# Side-chain changes in a minibinder against a B12-binding domain-containing protein

The target is a B12-binding domain-containing protein from Bacillaceae.

Target sequence: MEQYAKQLTDALLSGDQDEAWEIIYGQHKHSANTLEIFEKLITKSMQRVGELWQNDEISVADEHLATTTCDFVLSRYRHQVSREVHPKIGRKAMFFCLENEQHFLGLKMAAIIFEEKGWETKLLGPNVPLEKGKESAEEWQPDVIGLSFTMINHAEKLSFYVKELESLTHSPAVFVGGRLLKYYDFTSHCSSKTTLLKELIDIEQWIPTLPFGEELNAR

Starting binder: MSEEEEREVEKEGEELEKAAKEGASYKEFNKARKALLRALAKTLGVEGEYDFDDVADIVKLVKKFVEKYPNSRFRKYEEYVYFGWLYPW

Here is the predicted structure of the unmutated complex.
């Protein structure tokens, strides 16, 4: 796995979408262990990209190209999963970032994990105003809403998102992910029902604890 | 928070934003980032208590600052403090 992470790093830095895909898909065909691929290849290669930038071995432009190439590979991976996994009726998850949040790769990986478990998913993307997220959730009726939060100064805004989304009449379960959760407990900005997920493995462990179908929340 | 402290945070934040937008080398960017973090620590009276090369310490310092001064001009610059970190999760 270590040698493939190095090869993936090089493909990402050169913007070589085909090589990056061949590496990832080769491992998917071998083991079909998406969580291991995401942790041992994608996360490791992007961490290496960050190290190279910190050593002044690459520019910001090189880092951006690697990120864009990674985004392409994840989208292709998601498509491959959708061809391999039979639909699971009645279980839906919606994912988006708070307004003025741009980092979406983590929620895309979360969506793929849900899709492998038979969930139907809808990715709204980055920078979603609360009222538009609410409208979309009211229309589509997801059982789960996944939020991404990456800036401490957005903690009050996170509180409003969680409160409003958990109060929807179909009572969706809300989880919050993001890079800062490894360093701080943001429980005070959420309700007792909100799930804070620090790592991708936490998502895979959390999904089995959810009830099937939609249930009314005792509000 | 004094006007002088607010102006220093804004000055150092503007320099960090400029370094980020111009694609400065990491060393130049990190020098600007540390200058901003130093201004935060000085305002909080905690100079020397945080390692500016340690992600966890930087996050602790920023959290402390934002909790005490949630409406400061630092809000505009927080995203640049984390520039290049923590991908993809």
């Amino acid at each position: 796995m270590e040698q493939y992470a190095k090869q993936l790093t090089d493909a990402l830095l050169s913007g070589d979408q085909d090589e990056a895909w061949e590496i990832i898909y080769g491992q998917h065909k071998h083991s079909a262990n998406t969580l291991e691929i995401f942790e041992k290849l994608i996360t490791k290669s992007m961490q290496r990209v960050g190290e190279l930038w910190q050593n002044d071995e690459i520019s910001v432009a090189d880092e951006h190209l690697a990120t864009t190439t990674c985004d392409f590979v994840l989208s292709r991976y998601r498509h491959q999963v959708s061809r391999e996994v039979h639909p699971k009726i009645g279980r839906k998850a919606m994912f988006f970032c708070l307004e003025n949040e741009q980092h979406f790769l983590g929620l895309k990986m979360a969506a793929i994990i849900f899709e492998e478990k038979g969930w139907e998913t809808k990715l709204l993307g980055p920078n979603v105003p609360l009222e538009k997220g609410k409208e979309s959730a009211e229309e589509w009726q997801p059982d789960v809403i996944g939020l991404s939060f990456t800036m401490i100064n957005h903690a009050e805004k996170l509180s409003f998102y969680v409160k409003e989304l958990e109060s929807l009449t179909h009572s969706p379960a809300v989880f919050v992910g993001g890079r800062l959760l490894k360093y701080y407990d943001f429980t005070s900005h959420c309700s007792s029902k909100t799930t804070l997920l620090k790592e991708l493995i936490d998502i895979e462990q959390w999904i089995p604890t959810l009830p099937f179908g939609e249930e009314l929340n005792a509000r | 928070m004094s006007e002088e402290e607010e102006r220093e945070v804004e000055k150092e934040g503007e320099e960090l934003e400029k370094a980020a937008k111009e694609g400065a080398s990491y060393k130049e960017f990190n020098k600007a980032r540390k200058a901003l973090l130093r201004a935060l620590a000085k305002t909080l009276g905690v100079e020397g208590e945080y390692d500016f090369d340690d992600v966890a310490d930087i996050v602790k310092l920023v959290k402390k600052f934002v909790e005490k001064y949630p409406n400061s001009r630092f809000r505009k610059y927080e995203e640049y403090v984390y520039f290049g970190w923590l991908y993809p999760w």

All structures and binding outcomes here are computer predictions, not measurements.

## The helical contacts

Problem: Binder Ala56 rests against target Tyr183. How does binding shift, if at all, with Ala56Leu?

Solution: No real shift is predicted, so the starting design remains the incumbent, the best so far. Leucine meets the same ring, and its extra bulk finds no new partner.

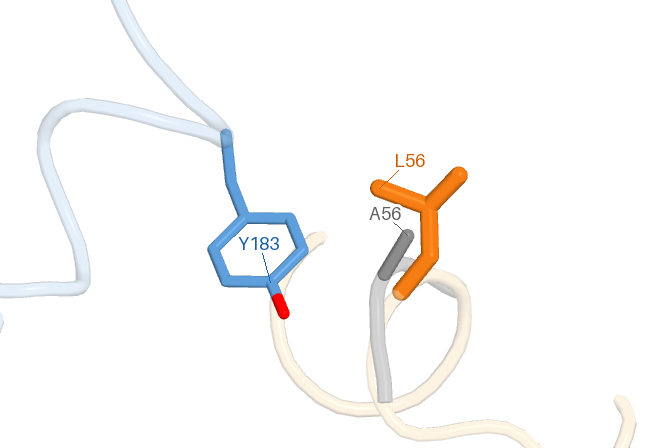
Ala56Leu beside target Tyr183, with the old side chain gray, the new one orange and target residues blue. Throughout, dashed lines are the polar contacts of just the one model drawn; the description keeps to bonds found in a majority of the models.

Problem: Binder Tyr26 lies against target Trp53 and Gln54, its backbone hydrogen-bonded to Asp56. True or false: Tyr26Arg binds less well than the incumbent?

Solution: True, predicted binding falls steeply. This candidate cannot be placed reliably, but flexible, charged arginine is probably a poor substitute for a ring beside tryptophan.

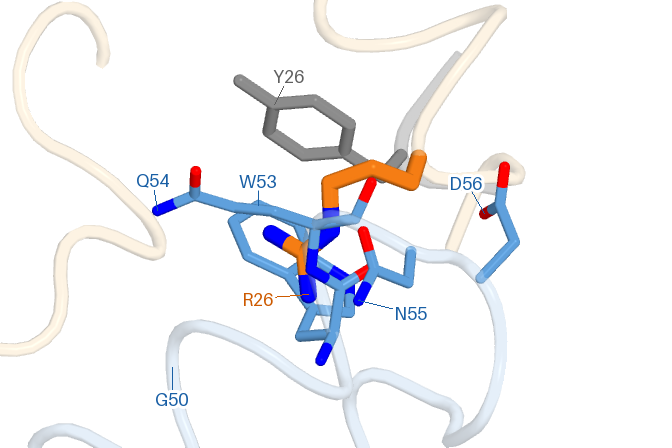
Tyr26Arg laid onto the earlier pose, near target Trp53, Gln54 and Asp56.

Problem: Binder Val62 touches target Ile152. Does Val62Glu help, hurt or do nothing?

Solution: It hurts predicted binding. No dependable pose emerges; plausibly, a carboxylate is unwelcome against the nonpolar isoleucine.

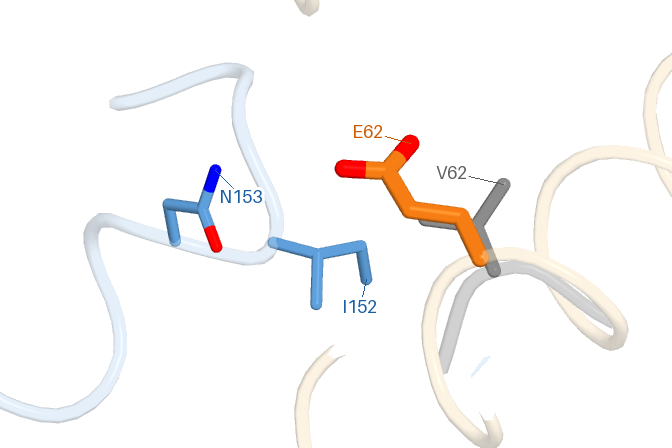
Val62Glu beside target Ile152 and Asn153.

Problem: Binder Val59 nestles against target Leu180 and Tyr183. Weaker or stronger with Val59Glu?

Solution: Much weaker, by prediction. The new geometry is uncertain, but burying a charge in this hydrophobic patch would strip away its water without compensation.

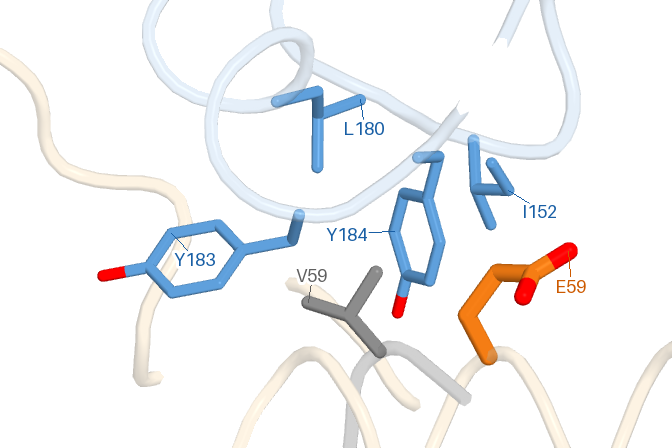
Val59Glu among target Ile152, Leu180, Tyr183 and Tyr184.

Problem: Binder Glu78 hydrogen-bonds to the target backbone at Ile152 and Asn153, and to the Asn153 side chain. Is Glu78Asp worth making?

Solution: Probably not; binding is predicted to fall. The pose is unreliable, but aspartate, one carbon shorter, may keep the charge without reaching those partners.

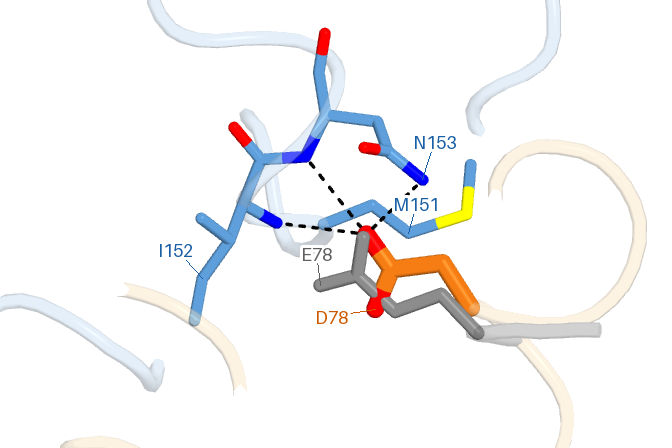
Glu78Asp beside target Met151, Ile152 and Asn153.

Problem: Binder Val55 leans on target Tyr183. Does Val55Lys compromise binding?

Solution: No, a large improvement is predicted, and this candidate becomes the incumbent. Lysine meets the same tyrosine. Elsewhere, binder Lys63 and Leu86 gain contact with target Ile152 and Glu63, respectively, while other contacts lapse. These rearrangements do not clearly explain so large a gain.

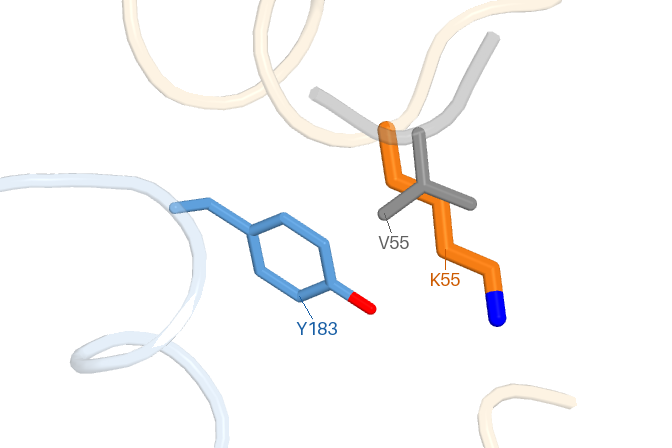
Val55Lys beside target Tyr183.

## The helices and the terminal loop

Problem: Binder Tyr26 contacts target Trp53, Gln54 and Asp56, while binder Leu86 sits among target Met46, Val49, Gly50 and Glu63. Which way, if either, does Tyr26Met/Leu86Gly move binding?

Solution: Downward, in the prediction. Methionine touches target Gln54 and Asn55 but misses Trp53, and glycine only grazes Gln47. Lost packing at either position could be responsible.

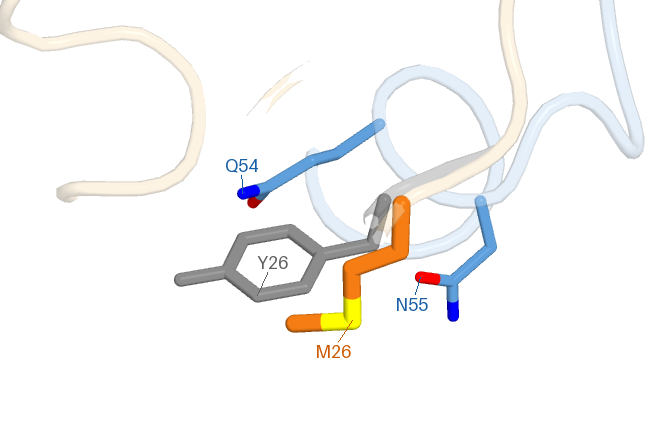
Tyr26Met near target Gln54 and Asn55, with the old binder laid onto the new pose.

Problem: Binder Arg75 hydrogen-bonds to target Asn153 and forms a salt bridge with Glu156; binder Tyr82 touches target Met151, Arg179 and Leu180. True or false: Arg75Met/Tyr82Ile falls short of the incumbent?

Solution: False; it is predicted to bind about as well, and the incumbent stays. Methionine retains contact with target Asn153 and isoleucine with Met151. The lost interactions seem dispensable, unless the changes offset each other.

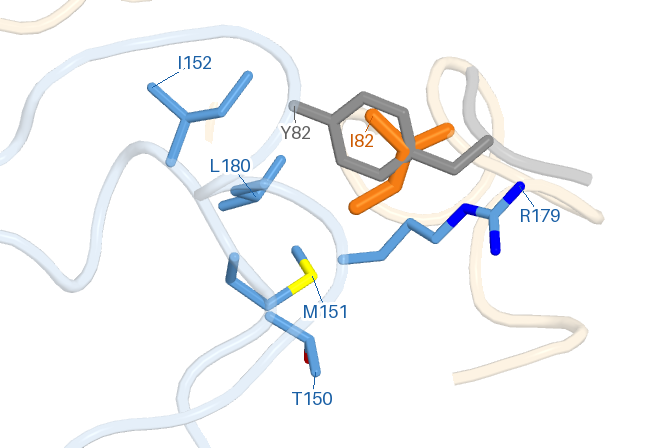
Tyr82Ile near target Met151, Arg179 and Leu180.

Problem: Binder Glu79 rests on target Met151. Is Glu79Phe helpful, harmful or neutral?

Solution: Very harmful to modelled binding. The ring merely brushes target His103 and Met151. It may fit poorly here, though the contacts leave the size of the loss unexplained.

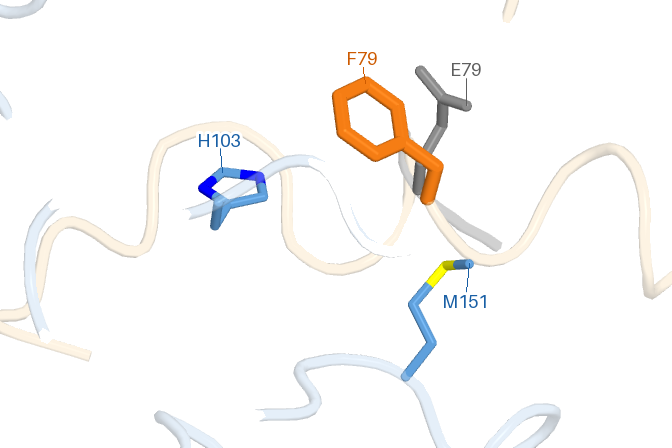
Glu79Phe beside target His103 and Met151.

Problem: Binder Trp89 occupies a target pocket that includes Leu107, Ala110, Phe175 and Ile203, and hydrogen-bonds to the backbone of Leu197 and Lys198. Is Trp89Leu weaker or stronger?

Solution: Neither, as computed, so tryptophan stays. Leucine touches target Leu197, Glu199 and Ile203, and its backbone bonds to that of Gly178. A smaller hydrophobic residue apparently suffices.

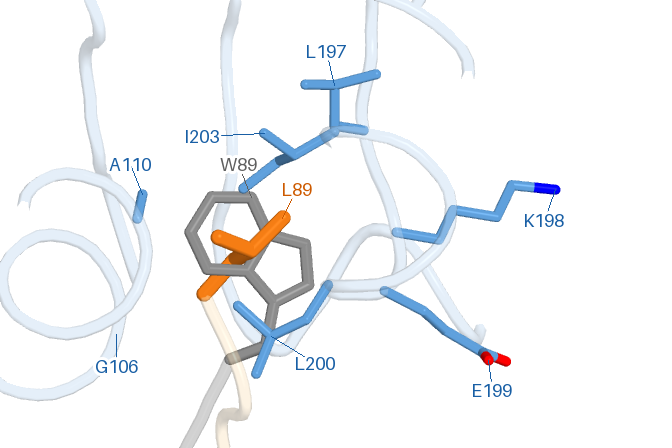
Trp89Leu among target residues including Ala110, Leu197, Lys198 and Ile203.

Problem: Binder Phe83 presses against target Trp53, Val60 and His64. Is Phe83Met worthwhile?

Solution: Probably, yes. A gain is predicted, making this candidate the incumbent. Methionine keeps target Trp53 and Val60 and gives up His64; its flexible chain may settle more easily than a rigid ring.

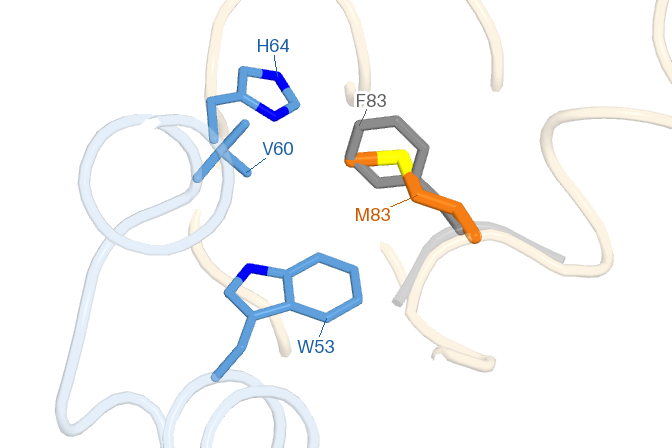
Phe83Met beside target Trp53, Val60 and His64.

## Around target Ile152 and Trp53

Problem: Binder Glu78 lies along target Met151, Ile152 and Asn153, hydrogen-bonding to the isoleucine and asparagine. Does Glu78Ala compromise binding?

Solution: Yes, severely, in the prediction. Alanine scarcely reaches target Met151 and Asn153, and binder Arg75 also loses its hold on that asparagine. The vanished hydrogen bonds are the likely cause.

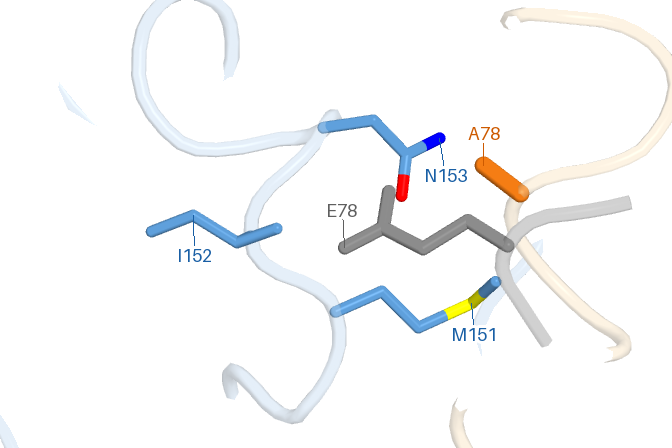
Glu78Ala beside target Met151, Ile152 and Asn153.

Problem: Binder Tyr26 meets target Trp53, Gln54 and Asp56. How does binding respond to Tyr26Leu?

Solution: It is predicted to drop sharply. The pose shifts, and leucine, like methionine, touches target Gln54 and Asn55 while losing Trp53 and the bond to Asp56. Hydrophobicity alone seems unable to replace the ring.

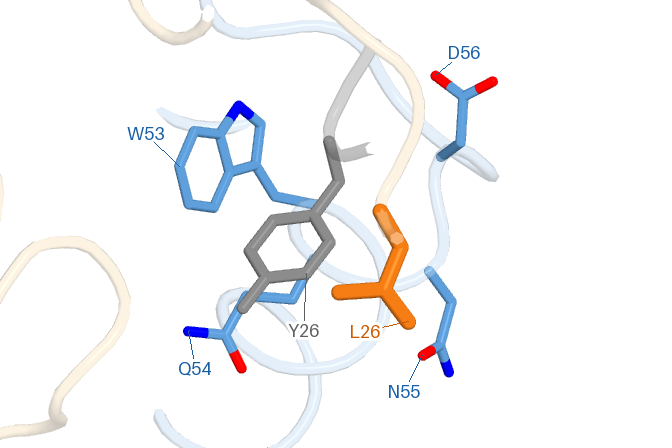
Tyr26Leu near target Trp53, Gln54, Asn55 and Asp56.

Problem: Binder Lys55 touches target Tyr183; binder Lys63 touches target Ile152 and Tyr184 and hydrogen-bonds to His189. True or false: Lys55Pro/Lys63Ala binds less well than the incumbent?

Solution: False; predicted binding is about equal, and neither change is adopted. The packing partners survive, although the histidine bond goes. This suggests that neither lysine's charge is essential.

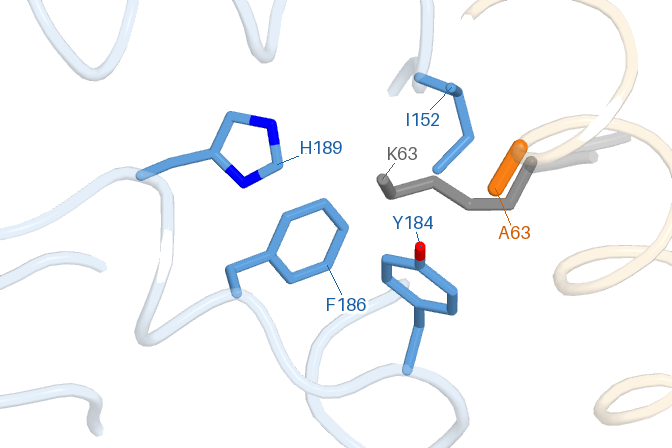
Lys63Ala near target Ile152, Tyr184, Phe186 and His189.

Problem: Binder Glu78 offers both packing and hydrogen bonds along target Met151 to Asn153. Does Glu78Ile help, hurt or make no difference?

Solution: It hurts predicted binding greatly. Isoleucine touches only target Asn153 and makes none of those bonds. Together with aspartate and alanine, it implies that this position needs both reach and a hydrogen-bond acceptor.

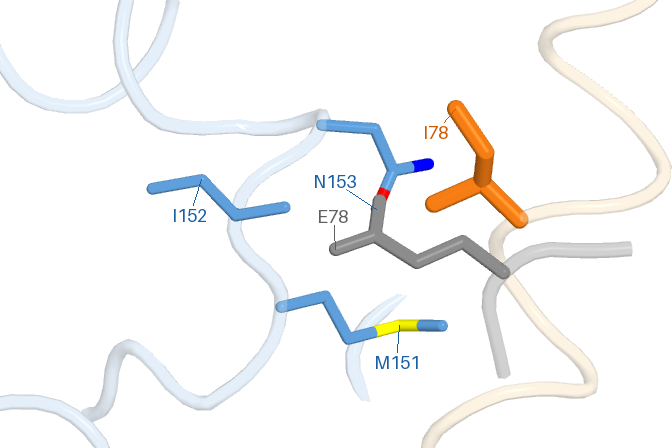
Glu78Ile beside target Met151, Ile152 and Asn153.

## Around target Tyr184 and Gln47

Problem: Binder Lys63 contacts target Ile152, Tyr184 and His189, while binder Tyr87 skims target Gln47. Weaker or stronger with Lys63Ala/Tyr87Asp?

Solution: Stronger, by prediction, and this candidate becomes the incumbent. Alanine keeps target Ile152 and Tyr184, while aspartate hydrogen-bonds to target Gln47 and forms a salt bridge with Lys182. These polar contacts plausibly explain the gain, though neither change is tested alone.

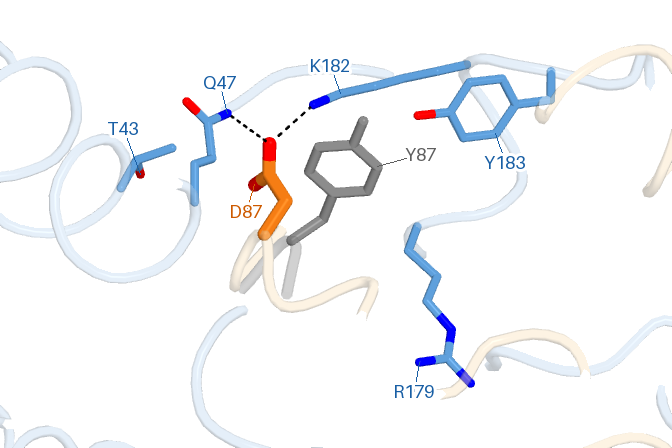
Tyr87Asp among target residues including Gln47, Arg179 and Lys182.

## The whole interface

The best candidate overall carries Val55Lys/Lys63Ala/Phe83Met/Tyr87Asp. Its interface is modelled with confidence, and it is predicted to bind far better than the start.

Final binder: MSEEEEREVEKEGEELEKAAKEGASYKEFNKARKALLRALAKTLGVEGEYDFDDKADIVKLVAKFVEKYPNSRFRKYEEYVYMGWLDPW

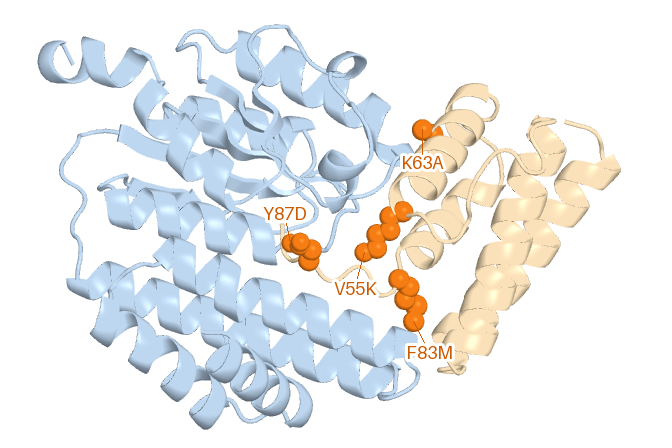
The final complex, with the target pale blue, the binder pale orange and side chains that differ from the start as orange spheres.

What does this target want from a binder? The predictions favor keeping the binder's Tyr26 ring against target Trp53, and its Glu78 carboxylate within reach of target Ile152 and Asn153. They also favor nonpolar side chains at binder positions 59 and 62, facing the hydrophobic surface around target Ile152 and Tyr183.

Lysine is preferred to valine at binder position 55, though its charge may not be the reason, and methionine to phenylalanine at 83. Aspartate at 87, facing target Gln47 and Lys182, is favored together with alanine at 63. Binder positions 56 and 89 tolerate leucine, and 75 and 82 tolerate a joint change to methionine and isoleucine.

The predictions argue against glutamate at binder positions 59 or 62, phenylalanine at 79, the nonaromatic replacements tried at 26, and shortening or removing the acidic side chain at 78.